# Shaping a minibinder for an archaeal phosphopantetheine adenylyltransferase

The starting design is a 74-residue minibinder that lies along a strand of its target, an archaeal phosphopantetheine adenylyltransferase. All structures and outcomes here are computed predictions, not laboratory measurements.

Target sequence: MWVYSGKTLILSIVRYCVQELNRVSTNRLKWVSVGGTFDVMHKGHWFLLEETFKVGDKAVVGITTDEFVSTMKKNHTVDTYRNRLSEVKSFLKEKGYLERAKIVPLYDPFGPTIDSDEIEGIIVSEETEVTAEVINKMRVERGKKPLLIFVITMVLADDGKPISSTRVRKQEVDRYGKLIG

Starting binder: MSKPDYPIRIILPDGTSIDINEELGDITDDGDLTYDKQELEDGRVVITAIWTNDDGEEKSFSVEYVPVSEEDEQ

The predicted pose of the binder on its target:
């Protein structure tokens, strides 16, 4: 009597069929956005990008240009746009996300997010959450629907402090957050 | 090290902030978090967050909202 015993068995069969379809197609947001400098990529960047493709079918991946970086008063050197782009592409390719990504240069903090009708959500960290709030304010002022904002945690190194490009560059931690003695 | 590696908040278009950890309760960092978006016939949108782990445990919550439009400013 496998077909009949109550709603639980029937729902289990339907859920399995839906899961098979979801492995091929999903109800994810069609387009989302993620942005950053992606200098000296580390586990924090990998986590951000992986979470992006759990939320969206496709993503606009914004990478800050060297010109834009020069206007940000960074307290360390930043690798060139060409090298940062290459690292992002390599990660996306390794994970199978590259065909789902539209990589664009960012000349400002907002990129295409303030005007796009196709982007439905944005993935940010706790540090960049305020940027997403500004984007939504600007979108409302322009008559656009605000984006869904997905805020992710900061990925911590083994000492309980966030992994950062500065700490990796200074060899305090490796790209996985392991302390370097 | 039990810190979860997934989003901590969803901010809806109306500004409502949803704490994922509060909604899902006691989940472990060995799980995976996924999302589903469904648009209802009456125009509401439902976002379902689904946490699963390798042991087959599943927890989820849903939130619904009405998309904000330019007409709502009048």
């Amino acid at each position: 009597m496998w077909v009949y015993s109550g709603k639980t068995l029937i729902l289990s069969i339907v859920r399995y069929c839906v899961q098979e379809l979801n492995r091929v197609s999903t109800n994810r947001l069609k387009w989302v956005s993620v942005g950053g400098t992606f200098d000296v990529m580390h586990k924090g960047h990998w986590f951000l990008l992986e979470e992006t493709f759990k939320v969206g079918d496709k993503a606009v991946v914004g990478i800050t240009t060297d010109e834009f970086v020069s206007t940000m008063k960074k307290n360390h050197t930043v690798d060139t746009y060409r090298n940062r782009l290459s690292e992002v592409k390599s990660f996306l390719k390794e994970k199978g996300y590259l065909e789902r990504a539209k990589i664009v240069p960012l000349y400002d903090p907002f990129g295409p997010t303030i005007d796009s009708d196709e982007i439905e959500g944005i993935i940010v960290s706790e540090e960049t959450e305020v940027t997403a709030e500004v984007i939504n304010k600007m979108r409302v002022e322009r008559g656009k629907k605000p984006l869904l904002i997905f805020v992710i945690t900061m990925v911590l190194a083994d000492d309980g402090k966030p992994i950062s490009s500065t700490r990796v560059r200074k060899q305090e931690v490796d790209r996985y957050g392991k302390l370097i003695g | 090290m039990s810190k979860p590696d997934y989003p901590i908040r969803i901010i809806l278009p109306d500004g409502t902030s949803i704490d994922i950890n509060e909604e899902l309760g006691d989940i472990t960092d060995d799980g995976d978090l996924t999302y589903d978006k469904q648009e209802l016939e009456d125009g509401r949108v439902v976002i379902t967050a689904i946490w699963t782990n390798d042991d087959g445990e599943e927890k989820s919550f849903s939130v619904e909202y009405v998309p904000v439009s330019e007409e709502d400013e009048q």

The binder's first strand forms backbone hydrogen bonds with target Ile149 and Val151, while binder Ile10 and Tyr35 rest against target Phe150. Salt bridges join binder Arg9, Asp32 and Lys37 to target Glu129, Lys54 and Glu120, respectively.

Each variant makes substitutions in the parent, meaning the best binder so far, and is compared with it. Substitutions carry forward only when a variant ranks higher.

## The binder's loops and third strand

Q: Binder Tyr6, in the opening loop, grazes target Phe47, Glu51 and Thr153. What does Y6F do?

A: The variant ranks about level with the parent. Phe6 settles against target Phe47 and Thr153, while binder Lys3 leaves target Leu156. The hydroxyl seems dispensable in this setting.

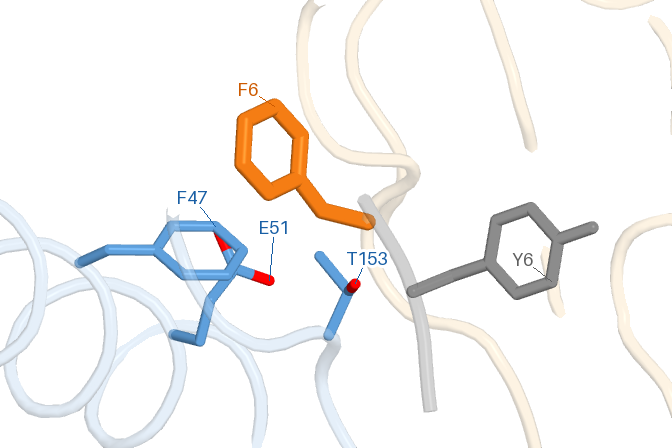
Y6F is shown near target Phe47, Glu51 and Thr153, with the old side chain gray, the new one orange and target residues blue. The close-ups each come from a single predicted structure, whose polar contacts are dashed; the description keeps to bonds found in a majority of the models.

Q: Third-strand Tyr35 touches target Val55 and Phe150, while binder Glu73, in the tail, has no steady partner. How does Y35R+E73D fare?

A: It ranks far lower, and the binder cannot be placed reliably. Putting a charge against a hydrophobic patch is a plausible cause, though the substitutions are not tested separately.

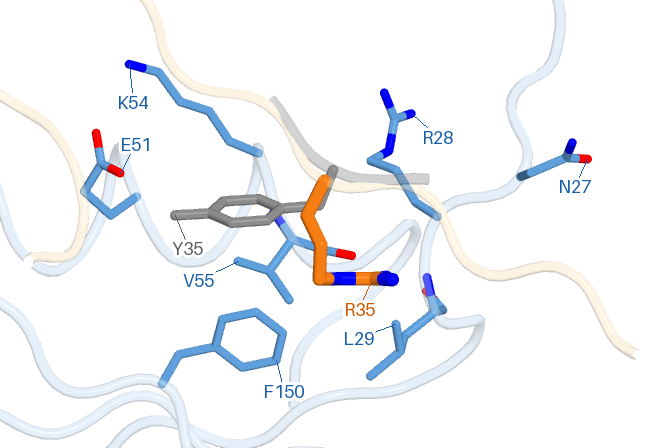
Y35R is overlaid on the parent's pose near target Glu51, Val55 and Phe150.

Q: In the binder's loops, Lys3 hydrogen-bonds to target Thr153 and touches Leu156, and Pro13 meets target Pro146 and Leu148. What follows from K3H+P13F?

A: Predicted binding is essentially unchanged. His3 moves to target Phe47 and Val155, and Phe13 adds target Leu11 and Leu147. The extra packing may only offset the lost hydrogen bond.

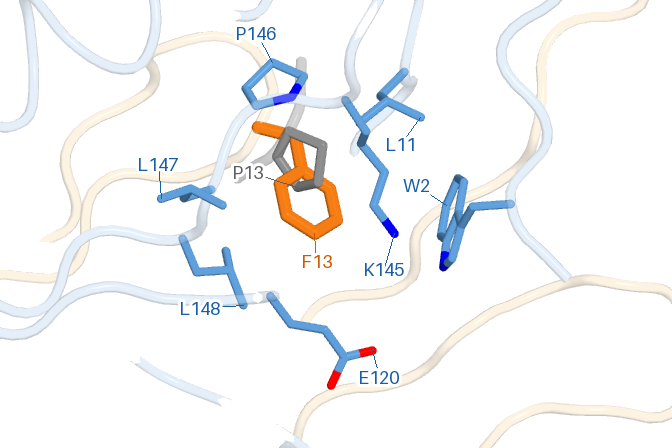
P13F is shown near target Leu11, Pro146 and Leu148, with the parent overlaid on the new pose.

Q: Binder Asp36, on the third strand, lies against target Asn27. Does D36E matter?

A: The ranking hardly moves. Glu36 only brushes target Arg23, Ser25 and Asn27, suggesting that close packing here contributes little.

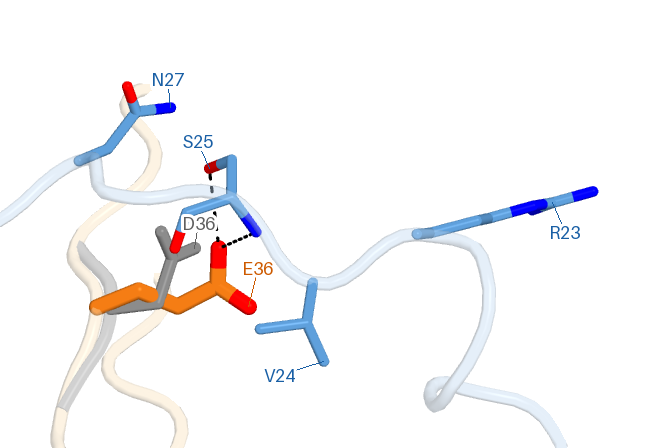
D36E is shown near target Arg23, Ser25 and Asn27, with the parent overlaid on the new pose.

## Around target Leu148 and Phe150

Q: Binder Leu33, on the third strand, skims target Lys54, and fourth-strand Ile47 contacts target Leu148. What comes of L33V+I47L?

A: The variant is predicted to bind more tightly and becomes the parent. Leu47 reaches target Phe150, while Val33 remains peripheral. Binder Asp32 now nestles against target Lys54, and binder Val68 against target Lys145. Leucine may fit the aromatic ring better, but neither substitution can be credited alone.

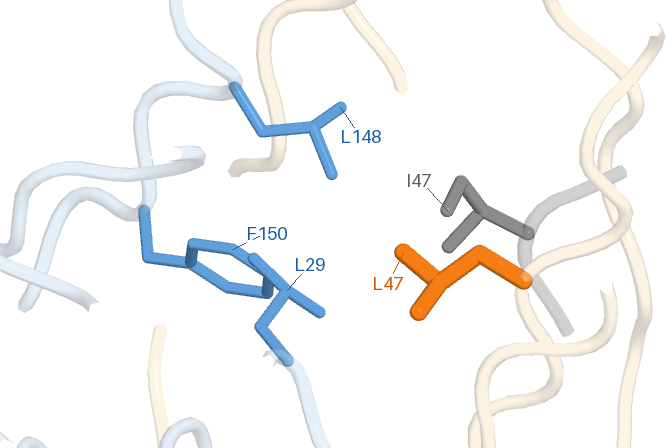
I47L is shown with target Leu29, Leu148 and Phe150.

Q: Binder Tyr35 covers target Val55 and Phe150. Nearby Lys37 pairs its backbone with target Asn27, touches Leu29 and forms a salt bridge with Glu120. What about Y35R+K37Y?

A: Predicted binding is far weaker. Arg35 leaves the hydrophobic patch for a salt bridge with target Glu51. Tyr37 keeps the backbone bond and packing but cannot supply lysine's charge, and binder Asp32 also loses its bridge. The new ion pair apparently cannot repay these losses.

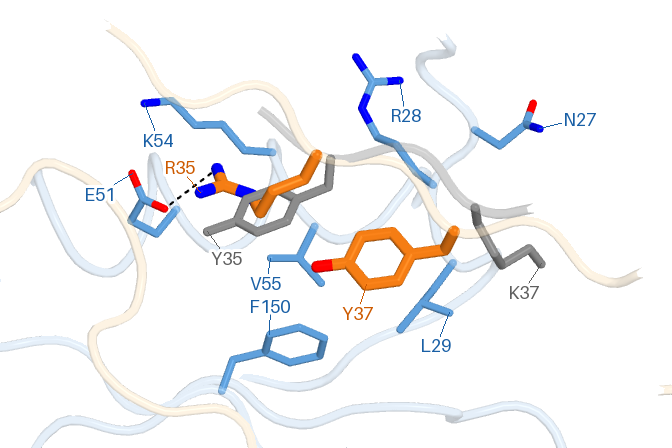
Y35R+K37Y is shown near target Asn27, Leu29, Glu51 and Phe150, with the parent overlaid on the new pose.

Q: Binder Pro67, in the tail, lightly touches target Lys145 and Pro146. How does P67D compare?

A: It ranks about the same. Asp67 contacts target Lys145 without forming a salt bridge, while binder Val68 lets go of that lysine, which looks like an even exchange.

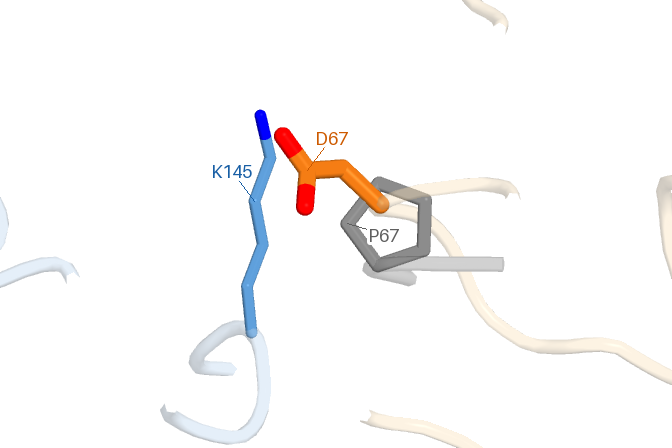
P67D is shown beside target Lys145.

## The paired strands and the adjoining sheet face

Q: First-strand Ile8 contacts target Glu126, Val151 and Thr153, and third-strand Glu39 sits near the like-charged target Glu120. What does I8L+E39F bring?

A: The variant ranks lower. Leu8 keeps the backbone bond to target Val151, but its packing moves from that residue to Ile152. Phe39 finds no steady partner. Any relief of repulsion seems outweighed, perhaps by an altered strand fit or an unpartnered aromatic ring.

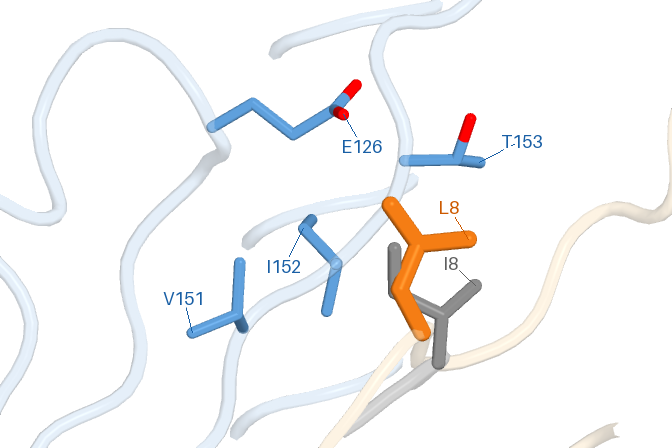
I8L is shown with target Glu126, Val151, Ile152 and Thr153.

Q: Binder Lys37 engages target Asn27, Leu29 and Glu120, and binder Leu47 leans on target Phe150. Where does K37R+L47A rank?

A: It ranks far lower. Arg37 retains the salt bridge and packing but loses the backbone bond to target Asn27, and Ala47 makes no lasting contact. Lost hydrophobic bulk is a likely cause, although the lost bond may share the blame.

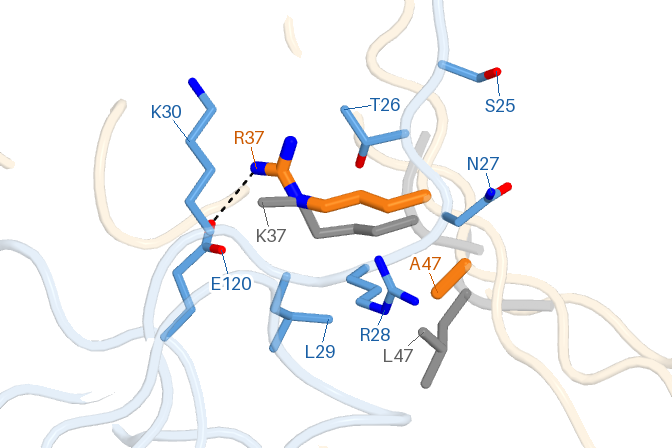
K37R+L47A is shown with target Asn27, Leu29 and Glu120.

Q: The ring of binder Tyr35 rests on target Val55 and Phe150. What happens when Y35F removes its hydroxyl?

A: The variant is predicted to bind more weakly. Phe35 keeps both partners, but the pose shifts and first-strand contacts rearrange. The hydroxyl may help position the ring at the patch's polar edge, though the ring's own contacts do not explain the drop.

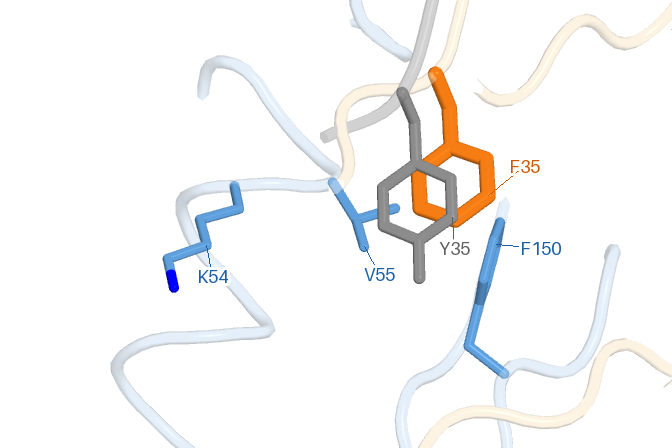
Y35F is shown with target Lys54, Val55 and Phe150.

Q: On the binder's first strand, Arg9 bridges to target Glu129 and touches Val151, while Ile11 lies against target Glu129 and Ile149. How does R9N+I11M do?

A: It ranks lower. Both positions keep their backbone bonds. Asn9 touches target Thr153, and Met11 spreads across target Glu129, Glu133 and Val151. The missing salt bridge may be responsible, as may the lost packing against target Ile149.

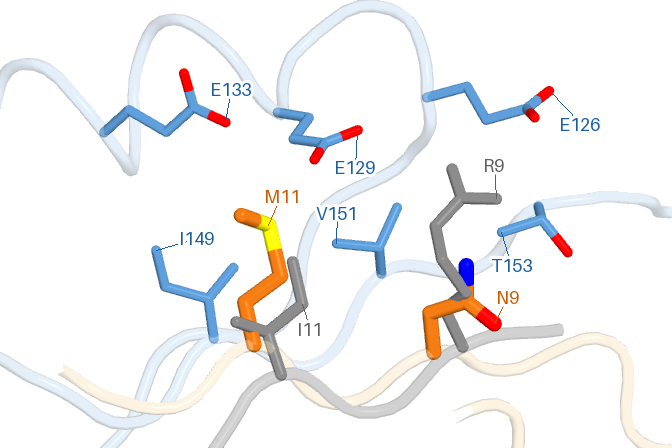
R9N+I11M is shown with target Glu129, Glu133, Ile149 and Val151.

Q: Binder Ile8 pairs with target Val151 and also meets Glu126 and Thr153, while binder Val33 just reaches target Lys54. What is the effect of I8N+V33W?

A: Modelled binding weakens. Asn8 hydrogen-bonds to target Glu51 but gives up the earlier packing and backbone bond, and Trp33 adds no firm contact despite its size. A polar side chain may be a poor replacement at position 8, though the tryptophan could also carry a cost.

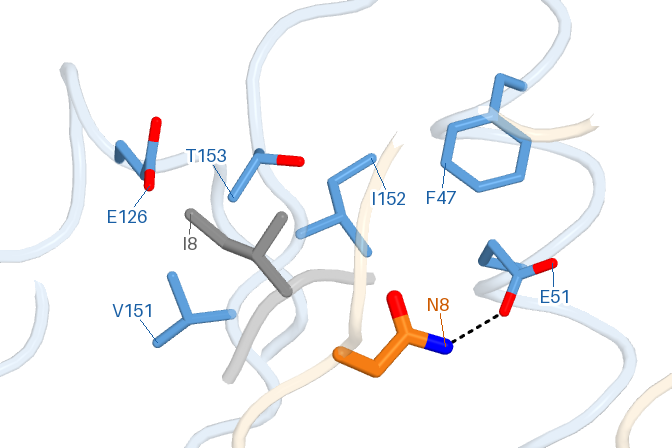
I8N is shown with target Glu51, Glu126, Val151 and Thr153.

Q: Binder Ile10 and Tyr35 both touch target Phe150, and the tyrosine also meets target Val55. What does I10L+Y35H change?

A: The variant ranks lower. Leu10 and His35 keep the same partners, but binder Ile8 loses packing against target Glu126 and Val151. The patch may be sensitive to exact shape, whether leucine's branching or histidine's smaller ring.

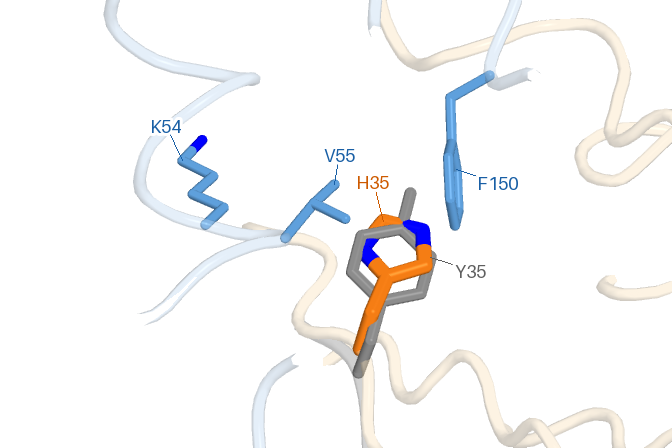
Y35H is shown near target Lys54, Val55 and Phe150, with the parent overlaid on the new pose.

## The ends of the first strand and the interface rim

Q: Binder Pro7 opens the first strand against target Glu51, Phe150 and Ile152. How does P7N fare?

A: It is predicted to bind more tightly and becomes the parent, retaining L33V+I47L. Asn7 forms a backbone bond with target Thr153 and touches Met154. Binder Asp5 and Tyr6 reach target Phe47, and Tyr6 hydrogen-bonds to target Glu51. Binder Ile8 leaves target Glu126 and Val151, losing its backbone bond. Unlike proline, asparagine has a backbone NH and no constraining ring, which probably lets the strand pair farther along the target.

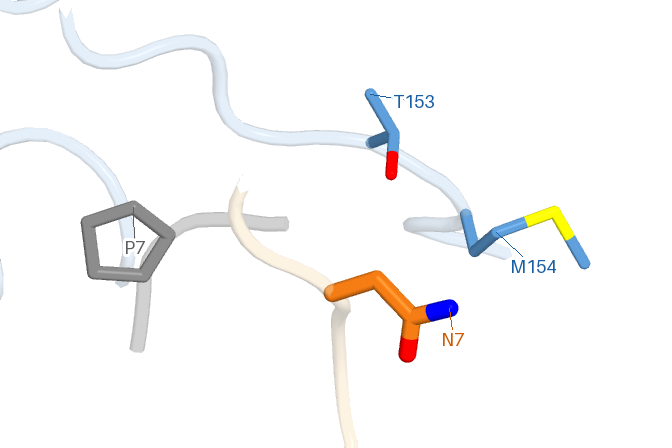
P7N is shown near target Thr153 and Met154, with the previous parent overlaid on the new pose.

Q: Binder Asp14, in the loop after the first strand, has no steady target partner, and fifth-strand Glu64 grazes target Val14. What results from D14F+E64M?

A: The variant ranks lower. Phe14 only skims target Thr8, and Met64 brushes target Ile10, Leu11 and Ser12. Trading surface charges for hydrophobic groups probably offers little when those groups find so little to lie against.

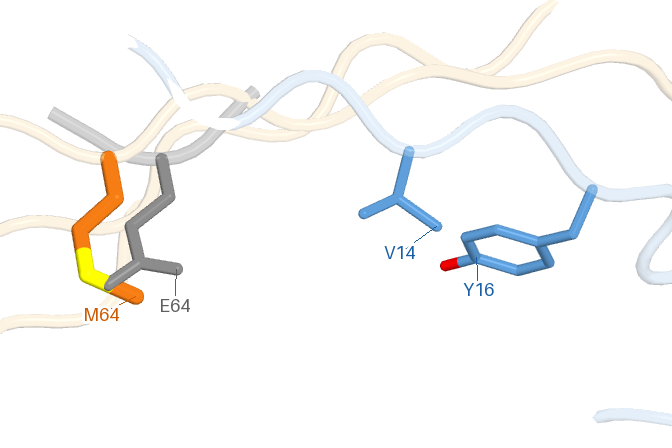
E64M is shown with target Val14 and Tyr16.

Q: Binder Asp14 still has no lasting contact with the target. What if D14E lengthens it while keeping the charge?

A: Predicted binding is far weaker, and no dependable placement emerges. The contacts do not explain this. Aspartate may support the loop's shape, which would also fit the drop with D14F+E64M.

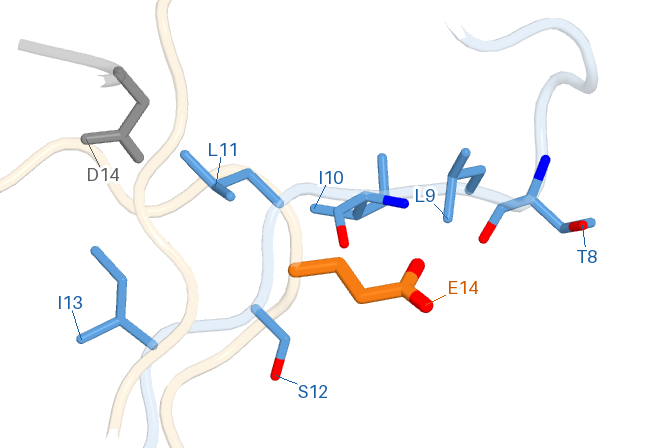
D14E is overlaid on the parent's pose near target Thr8 through Ile13.

Q: Binder Ile8 now rests against target Glu51, and Glu23, in the binder's helix, lightly meets target Arg15. How does I8V+E23R compare?

A: It ranks far lower, with the binder's position left uncertain. Valine offers less packing surface, and Arg23 could repel target Arg15, but neither explanation can be checked without a reliable structure.

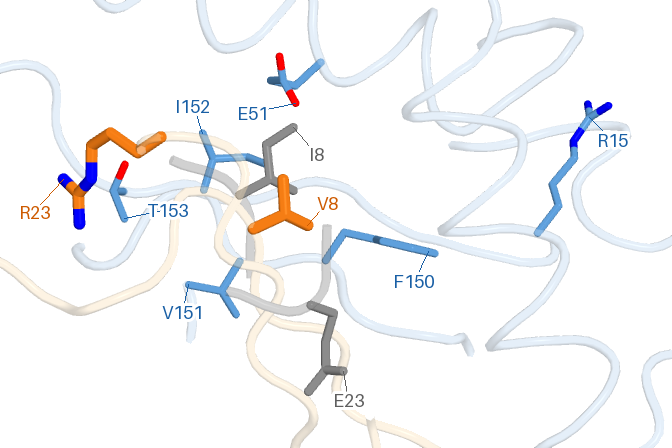
I8V+E23R is shown with target Arg15, Glu51 and Phe150 through Thr153.

## The whole interface

The best design overall carries P7N+L33V+I47L. It ranks far higher than the starting design, and its interface is predicted with confidence.

Final binder: MSKPDYNIRIILPDGTSIDINEELGDITDDGDVTYDKQELEDGRVVLTAIWTNDDGEEKSFSVEYVPVSEEDEQ

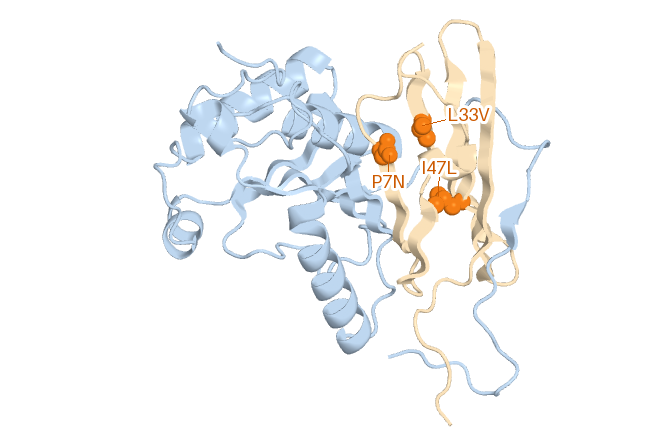
The final complex is shown with the target pale blue, the binder pale orange and the side chains changed by P7N+L33V+I47L as orange spheres.

The predictions favor a binder strand that pairs with target Ile149, Val151 and Thr153, here through Ile11, Arg9 and Asn7, with asparagine preferred to proline at position 7. Beside it, they favor hydrophobic cover for target Val55, Leu148 and Phe150, supplied by binder Ile10, Tyr35, Leu47 and Tyr65. At position 35, even phenylalanine falls short of tyrosine.

Around this center, the favored design matches the target's charges, setting binder Arg9 and Lys37 against target Glu129 and Glu120, and binder Asp32 against target Lys54. Binder Tyr6 and Tyr35 add hydrogen bonds to target Glu51.

On the evidence of paired substitutions, the predictions discourage a charge at binder position 35, a small side chain at 47, loss of the salt bridges and replacement of Ile8. They give no sign of rewarding extra hydrophobic bulk at the rim, and they favor keeping binder Asp14, even though it makes no steady contact with the target.